# Binding a glycine-rich surface on an iron-sulfur subunit

How can a binder grip a loop that offers few side chains? This site on the ubiquinol-cytochrome c reductase iron-sulfur subunit from Pseudomonadota combines a run of glycines with a small, largely nonpolar patch. The binder is a 72-residue helical minibinder. All structures and binding outcomes here come from computation, not measurement.

Target sequence: MSTFSPSEKARAAGAPVEVDIGDIPVGTMKTVEWRGKPVWIIHRSPEQLAALKTLDPLLADPESKRPGFTPKYAENEARSRKPEIFVCVGICTHLGCSPTSHFETGGGGGMGANWQGGFLCPCHGSTFDLAGRVYKNKPAPDNLEVPPYQYLSDTRIIVGVDEDNKA

Starting binder: DMRAFYLQFSNRELRRIIRIIETMIRRIQRFLHDTRFSRSYRDRRMRQAGIGMLAHLWPNKFMIEDILEERA

Predicted complex (target, then binder):
């Protein structure tokens, strides 16, 4: 019988992750792993940010009021500490599939004429905007989770730690 | 052009195409569910392929729905 301790692997897998965000080109995404889950860090363009406010009527929870998914410092239109950098857990809130990115705007890619970029969960067809907010009439009940995080500098963040989650 | 392709069909034809896409989606979803605990290399590869197919099937379904709604 193996005596390996699962709690040591779980603690290591859950350790906070420092991420360099200064090298993420505008309009692109970086993926890191935290707690065995993908964490997406999106450097949003001014056009992507401006589009967020136009989407509210199409979203199930546009102000992100459902508890447990959005820390207090991200309860804003951009769901972020600073608007240009969005941080979320890349796990669909329906049954846990990982959504795929669809950053092209408009209807040419089949996401709808009002599509301003976001994510499609291929398992059951839920869609999310570039603040991780779920569209109406989709199986996913909630917006994508924003994990605890904070800035260490203008070009670095730490995922897994914030003012309320001290190491 | 996906929209141009679907615009050439009648509403009856588009509704038939949607039923085919929905059948394909359900079959892939059933496979993903039935194999969800399998660790075999074959099943993992097949699940990845199925997810890739779904990522294309959903936008096609959405496009047809948009065209039908516009024509309504």
């Amino acid at each position: 019988m193996s005596t390996f301790s699962p709690s040591e692997k779980a603690r290591a897998a859950g350790a906070p992750v420092e991420v360099d965000i200064g090298d993420i080109p505008v309009g692109t995404m970086k993926t890191v792993e935290w707690r065995g889950k993908p964490v997406w860090i999106i450097h949003r363009s001014p056009e992507q940010l401006a589009a967020l406010k136009t989407l509210d009527p199409l979203l199930a929870d546009p102000e992100s009021k459902r508890p447990g998914f959005t820390p207090k410092y991200a309860e804003n239109e951009a769901r972020s500490r600073k608007p240009e950098i969005f941080v979320c857990v890349g796990i669909c809130t329906h049954l846990g599939c990982s959504p795929t990115s669809h950053f092209e705007t408009g209807g040419g890619g089949g996401m709808g004429a009002n599509w301003q970029g976001g994510f499609l969960c291929p398992c059951h067809g839920s869609t999310f905007d570039l603040a991780g907010r779920v569209y109406k009439n989709k199986p996913a009940p909630d917006n994508l989770e924003v994990p605890p995080y904070q800035y260490l500098s203008d070009t670095r963040i730490i995922v897994g730690v914030d003012e309320d989650n001290k190491a | 052009d996906m929209r141009a392709f679907y615009l050439q069909f009648s509403n009856r034809e588009l509704r038939r195409i949607i039923r085919i896409i929905e059948t394909m989606i359900r079959r892939i979803q059933r496979f993903l569910h039935d194999t969800r605990f399998s660790r075999s290399y074959r099943d993992r590869r097949m699940r990845q392929a199925g997810i890739g197919m779904l990522a294309h099937l959903w936008p096609n379904k959405f496009m047809i729905e948009d065209i039908l709604e516009e024509r309504a």

Each candidate is made from, and compared with, the baseline: the best design so far. Replacements always refer to the binder.

## The nonpolar patch and the supporting helix

What does F62L do in helix 3, where Phe62 grazes target Gly110, Met111, Leu120, Gly125, Thr127 and Lys138? Predicted affinity decreases sharply. No reliable binding arrangement emerges, suggesting that the ring matters despite its light contacts.

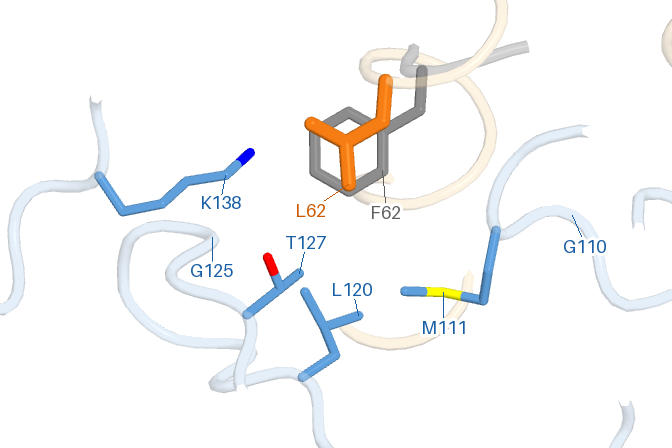
F62L is shown with the old side chain gray, the new one orange, and target Gly110, Met111, Leu120, Gly125, Thr127 and Lys138 blue. In every panel, a dashed line is a polar contact in that particular model; the text counts only contacts that most of the models share.

Does I18L matter in helix 2, where Ile18 has no lasting contact with the target? The calculation favors it, and it enters the baseline. Leu18 makes no lasting contact either, so the contacts leave the gain unexplained.

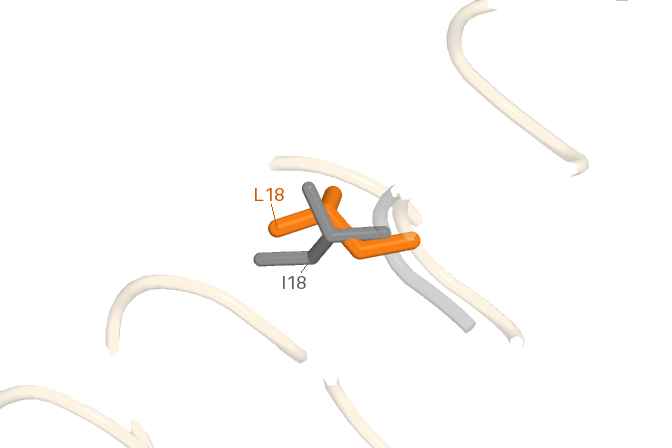
I18L is shown, with no target residue near enough to draw.

## Helix 3 and the target loops

What follows from M63A, given that Met63 rests against target Gly110? Predicted affinity increases, and the replacement is kept. Ala63 retains that contact and adds a hydrogen bond between its backbone and that of Gly110. Binder Met2 gains a backbone bond to target Gly108 and contact with Gly110, while binder Arg3 reaches target Gly107. The smaller side chain probably lets the loop approach more closely.

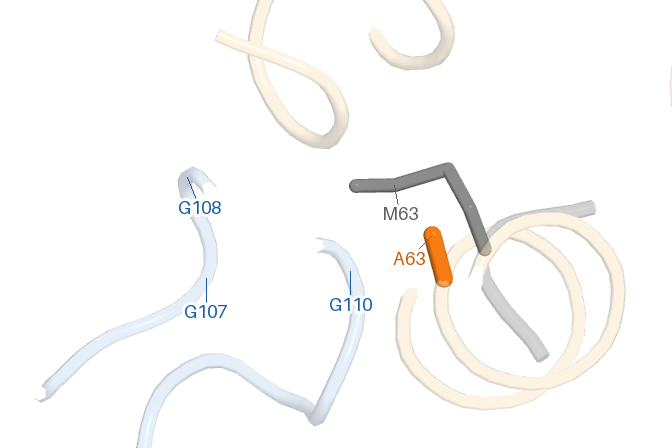
M63A appears beside target Gly107, Gly108 and Gly110.

How does L54I/A63F fare, when Leu54 touches target Pro122 and Ala63 bonds to target Gly110? It is strongly disfavored by the calculation, which finds no dependable complex. Phenylalanine may crowd the loop, or isoleucine may fit the proline poorly; this pair cannot separate the two.

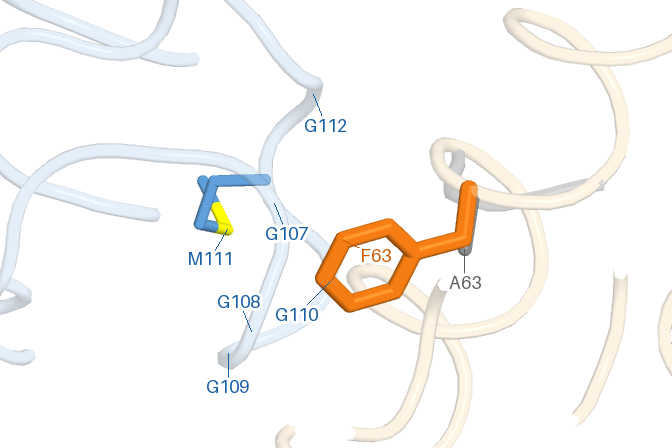
A63F is overlaid on the baseline pose beside target Gly107 through Gly112.

What about N60H, where Asn60 has no persistent target partner? Predicted affinity is essentially unchanged, and the baseline keeps asparagine. His60 also finds no partner, consistent with a position that contributes little to the interface.

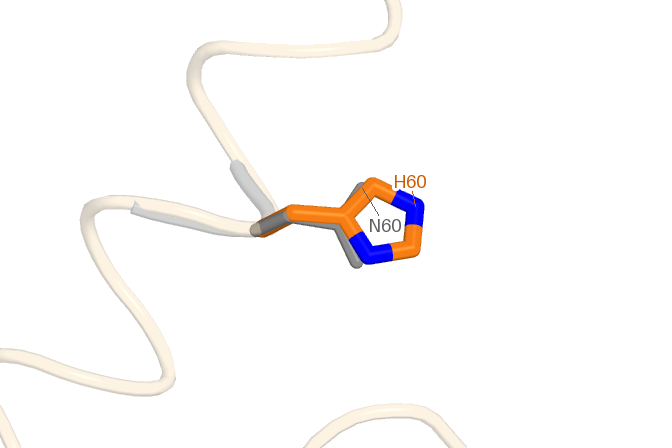
N60H is shown with no target residue in drawing range.

How does L54V alone affect binding, given Leu54's contact with target Pro122? Predicted affinity is far lower, and the binder cannot be placed with confidence. Valine is shorter and branches nearer the backbone, so it may miss leucine's fit against the proline ring.

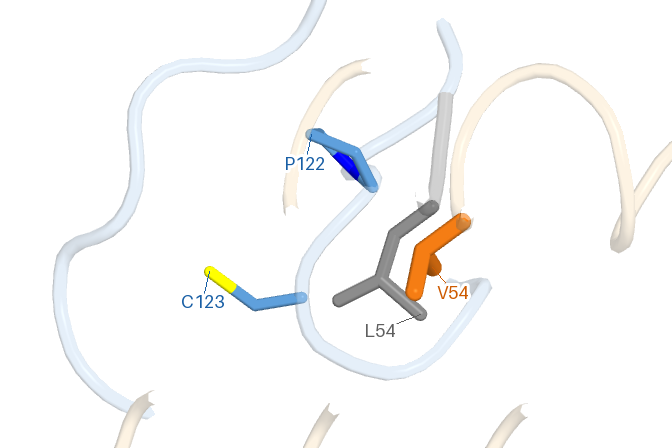
L54V appears with target Pro122 and Cys123.

What happens with G52A/M53I, at two helix 3 positions lacking consistent target contact? The pair is computed to be favorable and joins the baseline. Neither new residue engages the target consistently. Alanine generally stabilizes helices relative to glycine, and isoleucine could alter internal packing, but neither replacement can be credited alone.

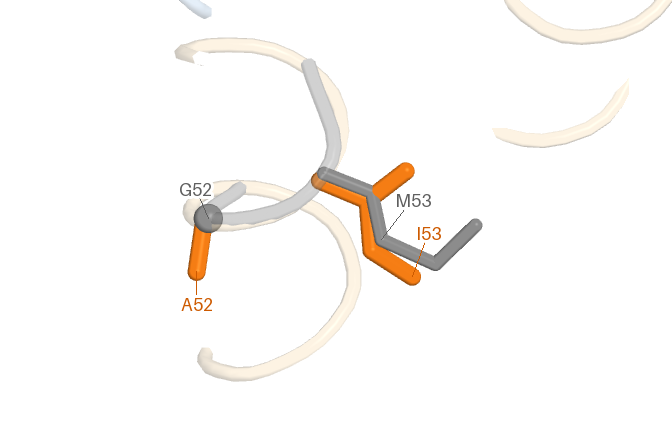
G52A/M53I is shown with no target residue close enough to include.

## Along the glycine-rich loop

What is the effect of A63P, where Ala63 touches target Gly110 and bonds to its backbone? Predicted affinity decreases. Pro63 still touches Gly110, but the hydrogen bond is gone, plausibly because proline has no backbone NH to donate. Binder Asp1 gains contact with target Gly108, while binder Met2 loses target Gly109 and binder Arg3 loses its bond and contact with target Gly107.

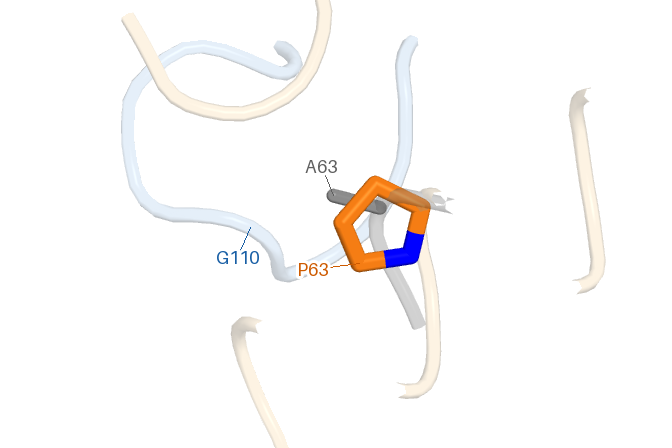
A63P appears next to target Gly110.

How does the binder respond to D1G/R3K? Its terminal Asp1 brushes target Gly107 and Gly108, while Arg3 in helix 1 lies against target Gly107 and Ala113 and shares a backbone hydrogen bond with Gly107. The calculation heavily disfavors this candidate. Gly1 only skims target Gly108, Lys3 only skims Gly107, and binder Ala63 loses its close fit with target Gly110. Lysine's positive charge is evidently not enough to preserve the arrangement here, though either replacement could be responsible.

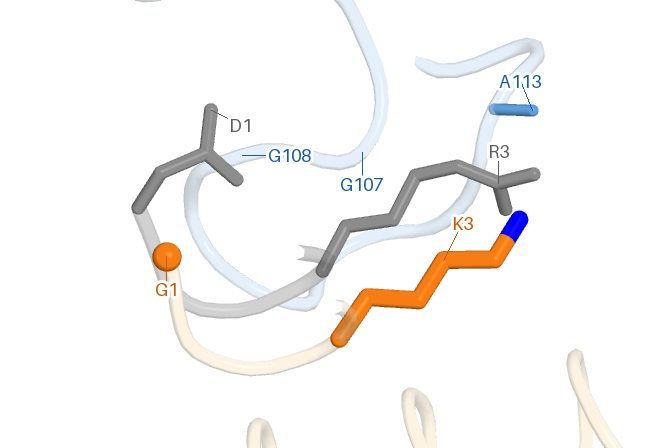
D1G/R3K is shown with target Gly107, Gly108 and Ala113.

## Around target Pro122 and Ala113

What does L54Y do where leucine meets target Pro122? It is computed to be highly unfavorable, with no convincing bound structure. Since the smaller valine also fares badly, this position seems to need a particular size and shape.

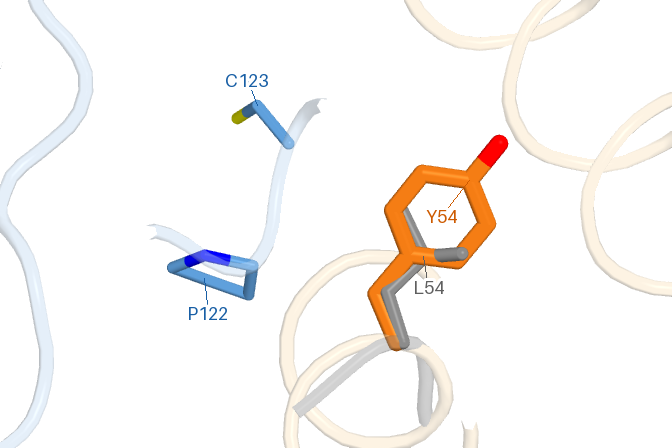
L54Y is overlaid on the baseline pose near target Pro122 and Cys123.

What comes of L18I/D66S? Leu18 has no regular target contact, whereas Asp66 in helix 3 touches target Gly112 and hydrogen-bonds to the backbone of Ala113. Predicted affinity decreases greatly. Ile18 remains without a partner, Ser66 makes only faint contact with those two residues, and binder Arg3 loses its hold on target Gly107 and Ala113. Serine may be too short to secure the loop, but this candidate also reverses an earlier gain.

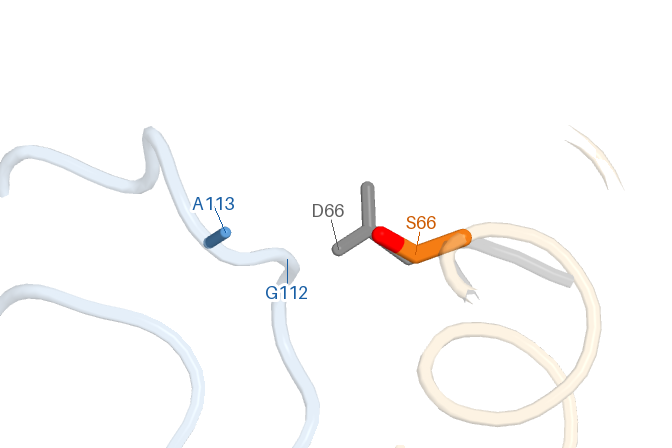
D66S appears beside target Gly112 and Ala113.

## Where loop and strands meet

How does P59H fare, with Pro59 nestled against target Gly110, Met111 and Leu120? Predicted affinity is much lower, and no trustworthy placement is found. The larger, more polar histidine probably suits this nonpolar spot poorly.

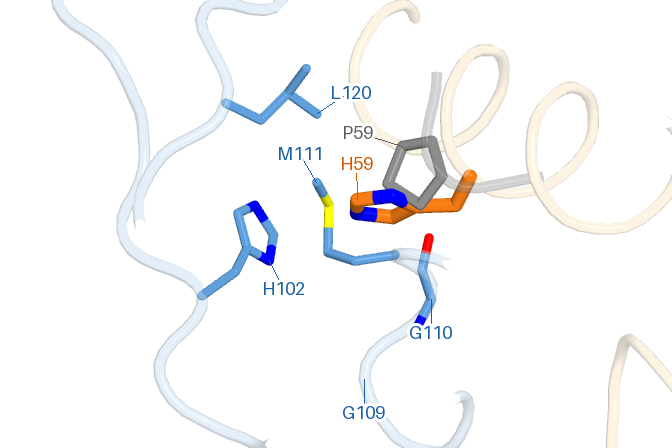
P59H is shown with target His102, Gly109, Gly110, Met111 and Leu120.

What does Q29T/F62H bring? Gln29 in helix 2 hydrogen-bonds to the backbone of target Cys123, and Phe62 now sits firmly against target Met111, Leu120, Gly125 and Thr127. The pair is strongly disfavored by the calculation, leaving the binding geometry uncertain. Threonine may fall short of the backbone, and histidine offers a more polar ring, but their effects are not isolated.

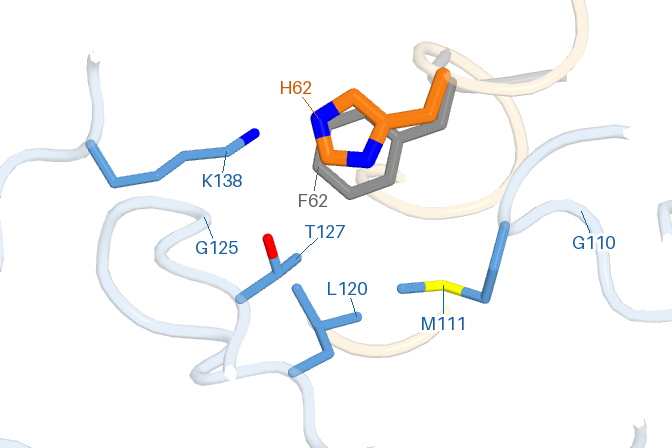
F62H is overlaid on the baseline pose with target Gly110, Met111, Leu120, Gly125, Thr127 and Lys138.

And M2T/F62S? Met2 in helix 1 bonds to the backbone of target Gly108 and touches Gly109 and Gly110, while Phe62 covers the patch just described. This candidate is computed to be very unfavorable and yields no reliable complex. Loss of the ring is a plausible cause, given F62L, although Thr2 may contribute.

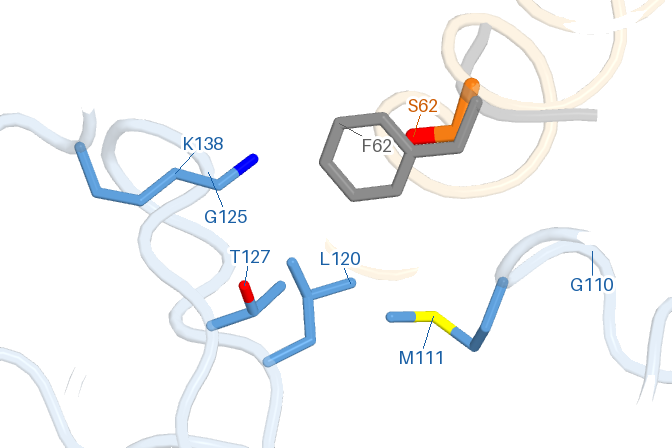
F62S appears among target Gly110, Met111, Leu120, Gly125, Thr127 and Lys138.

## The contact face of helix 3

How does L54M/A63V compare with the baseline, where Leu54 meets target Pro122 and Ala63 bonds to target Gly110? Predicted affinity is far lower. Met54 touches both target Pro122 and Cys123, but Val63 contacts Gly110 without the hydrogen bond, and binder Met2 loses its interactions with target Gly108 through Gly110. Valine's branching may hold the loop away, though methionine could share responsibility.

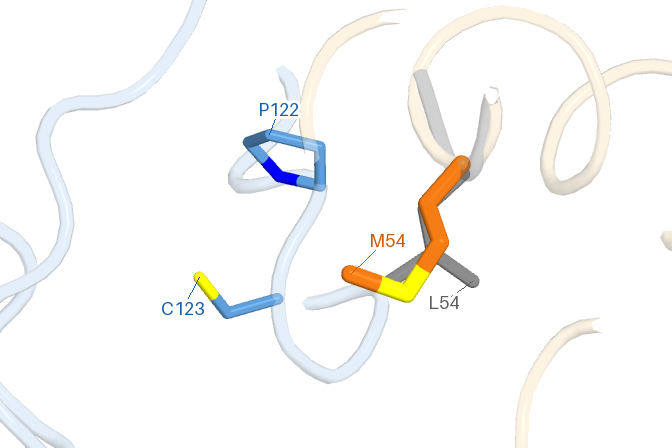
L54M is shown beside target Pro122 and Cys123.

What does P59V do at the proline adjoining target Gly110, Met111 and Leu120? Predicted affinity decreases steeply. Val59 keeps only the Gly110 contact. Binder Met2 loses target Gly109, and binder Arg3 loses its bond to target Gly107 and contact with Ala113. Together with P59H, this suggests that proline's compact ring or backbone constraint matters beyond simple hydrophobicity.

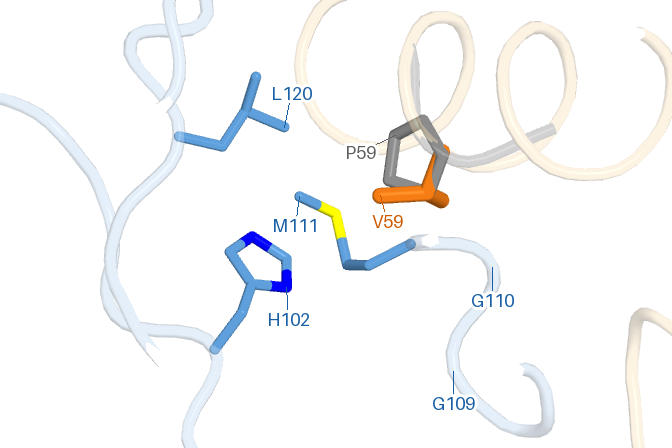
P59V appears with target His102, Gly109, Gly110, Met111 and Leu120.

What results from D66G, where Asp66 touches target Gly112 and bonds to Ala113? The calculation disfavors it. Gly66 has no sustained target contact, so the lost interactions are a likely cause, perhaps along with a more flexible helix.

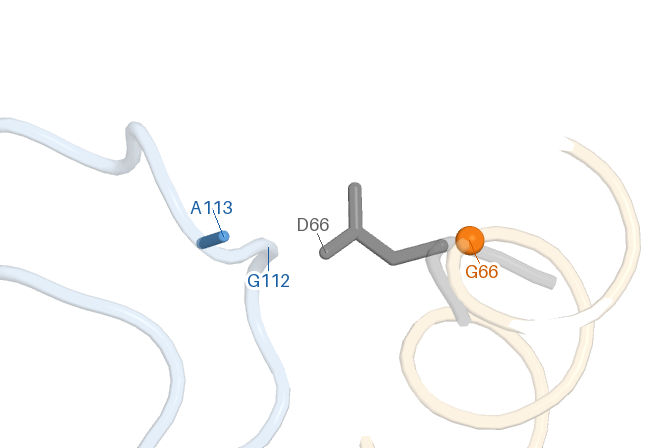
D66G is shown next to target Gly112 and Ala113.

## The whole interface

The best design carries I18L/G52A/M53I/M63A. Its predicted affinity is far higher than that of the starting binder, and its interface is modelled with confidence.

Final binder: DMRAFYLQFSNRELRRILRIIETMIRRIQRFLHDTRFSRSYRDRRMRQAGIAILAHLWPNKFAIEDILEERA

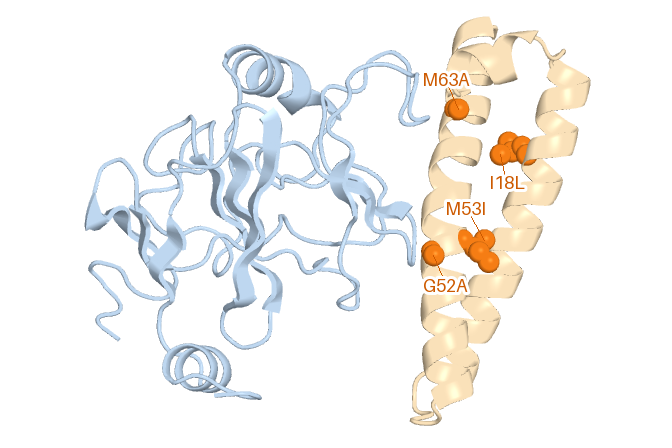
The final complex shows the target in pale blue, the binder in pale orange, and side chains changed from the start as orange spheres.

On the nonpolar patch, the predictions favor closely fitted shapes: binder Leu54 against target Pro122, a compact proline at 59, and phenylalanine at 62 over target Met111 and Leu120. Binder Trp58 spans target Leu120, Pro122, His124 and Gly125 and bonds to the Pro122 backbone, while binder Ile51 touches Pro122 and Cys123; neither is varied here. Binder Gln29 adds a bond to the target Cys123 backbone, though its contribution is not isolated.

Along the glycine-rich loop, the predictions favor hydrogen bonds to the target backbone, supplied by the backbones of binder Met2, Arg3 and a small Ala63, and by Asp66. Away from the contacts, they favor Leu18 and the Ala52/Ile53 pair. They argue against bulk or proline at binder position 63, resizing Leu54, replacing Pro59 or Phe62, removing the Asp66 side chain, and changes that loosen the binder's N-terminus from the loop.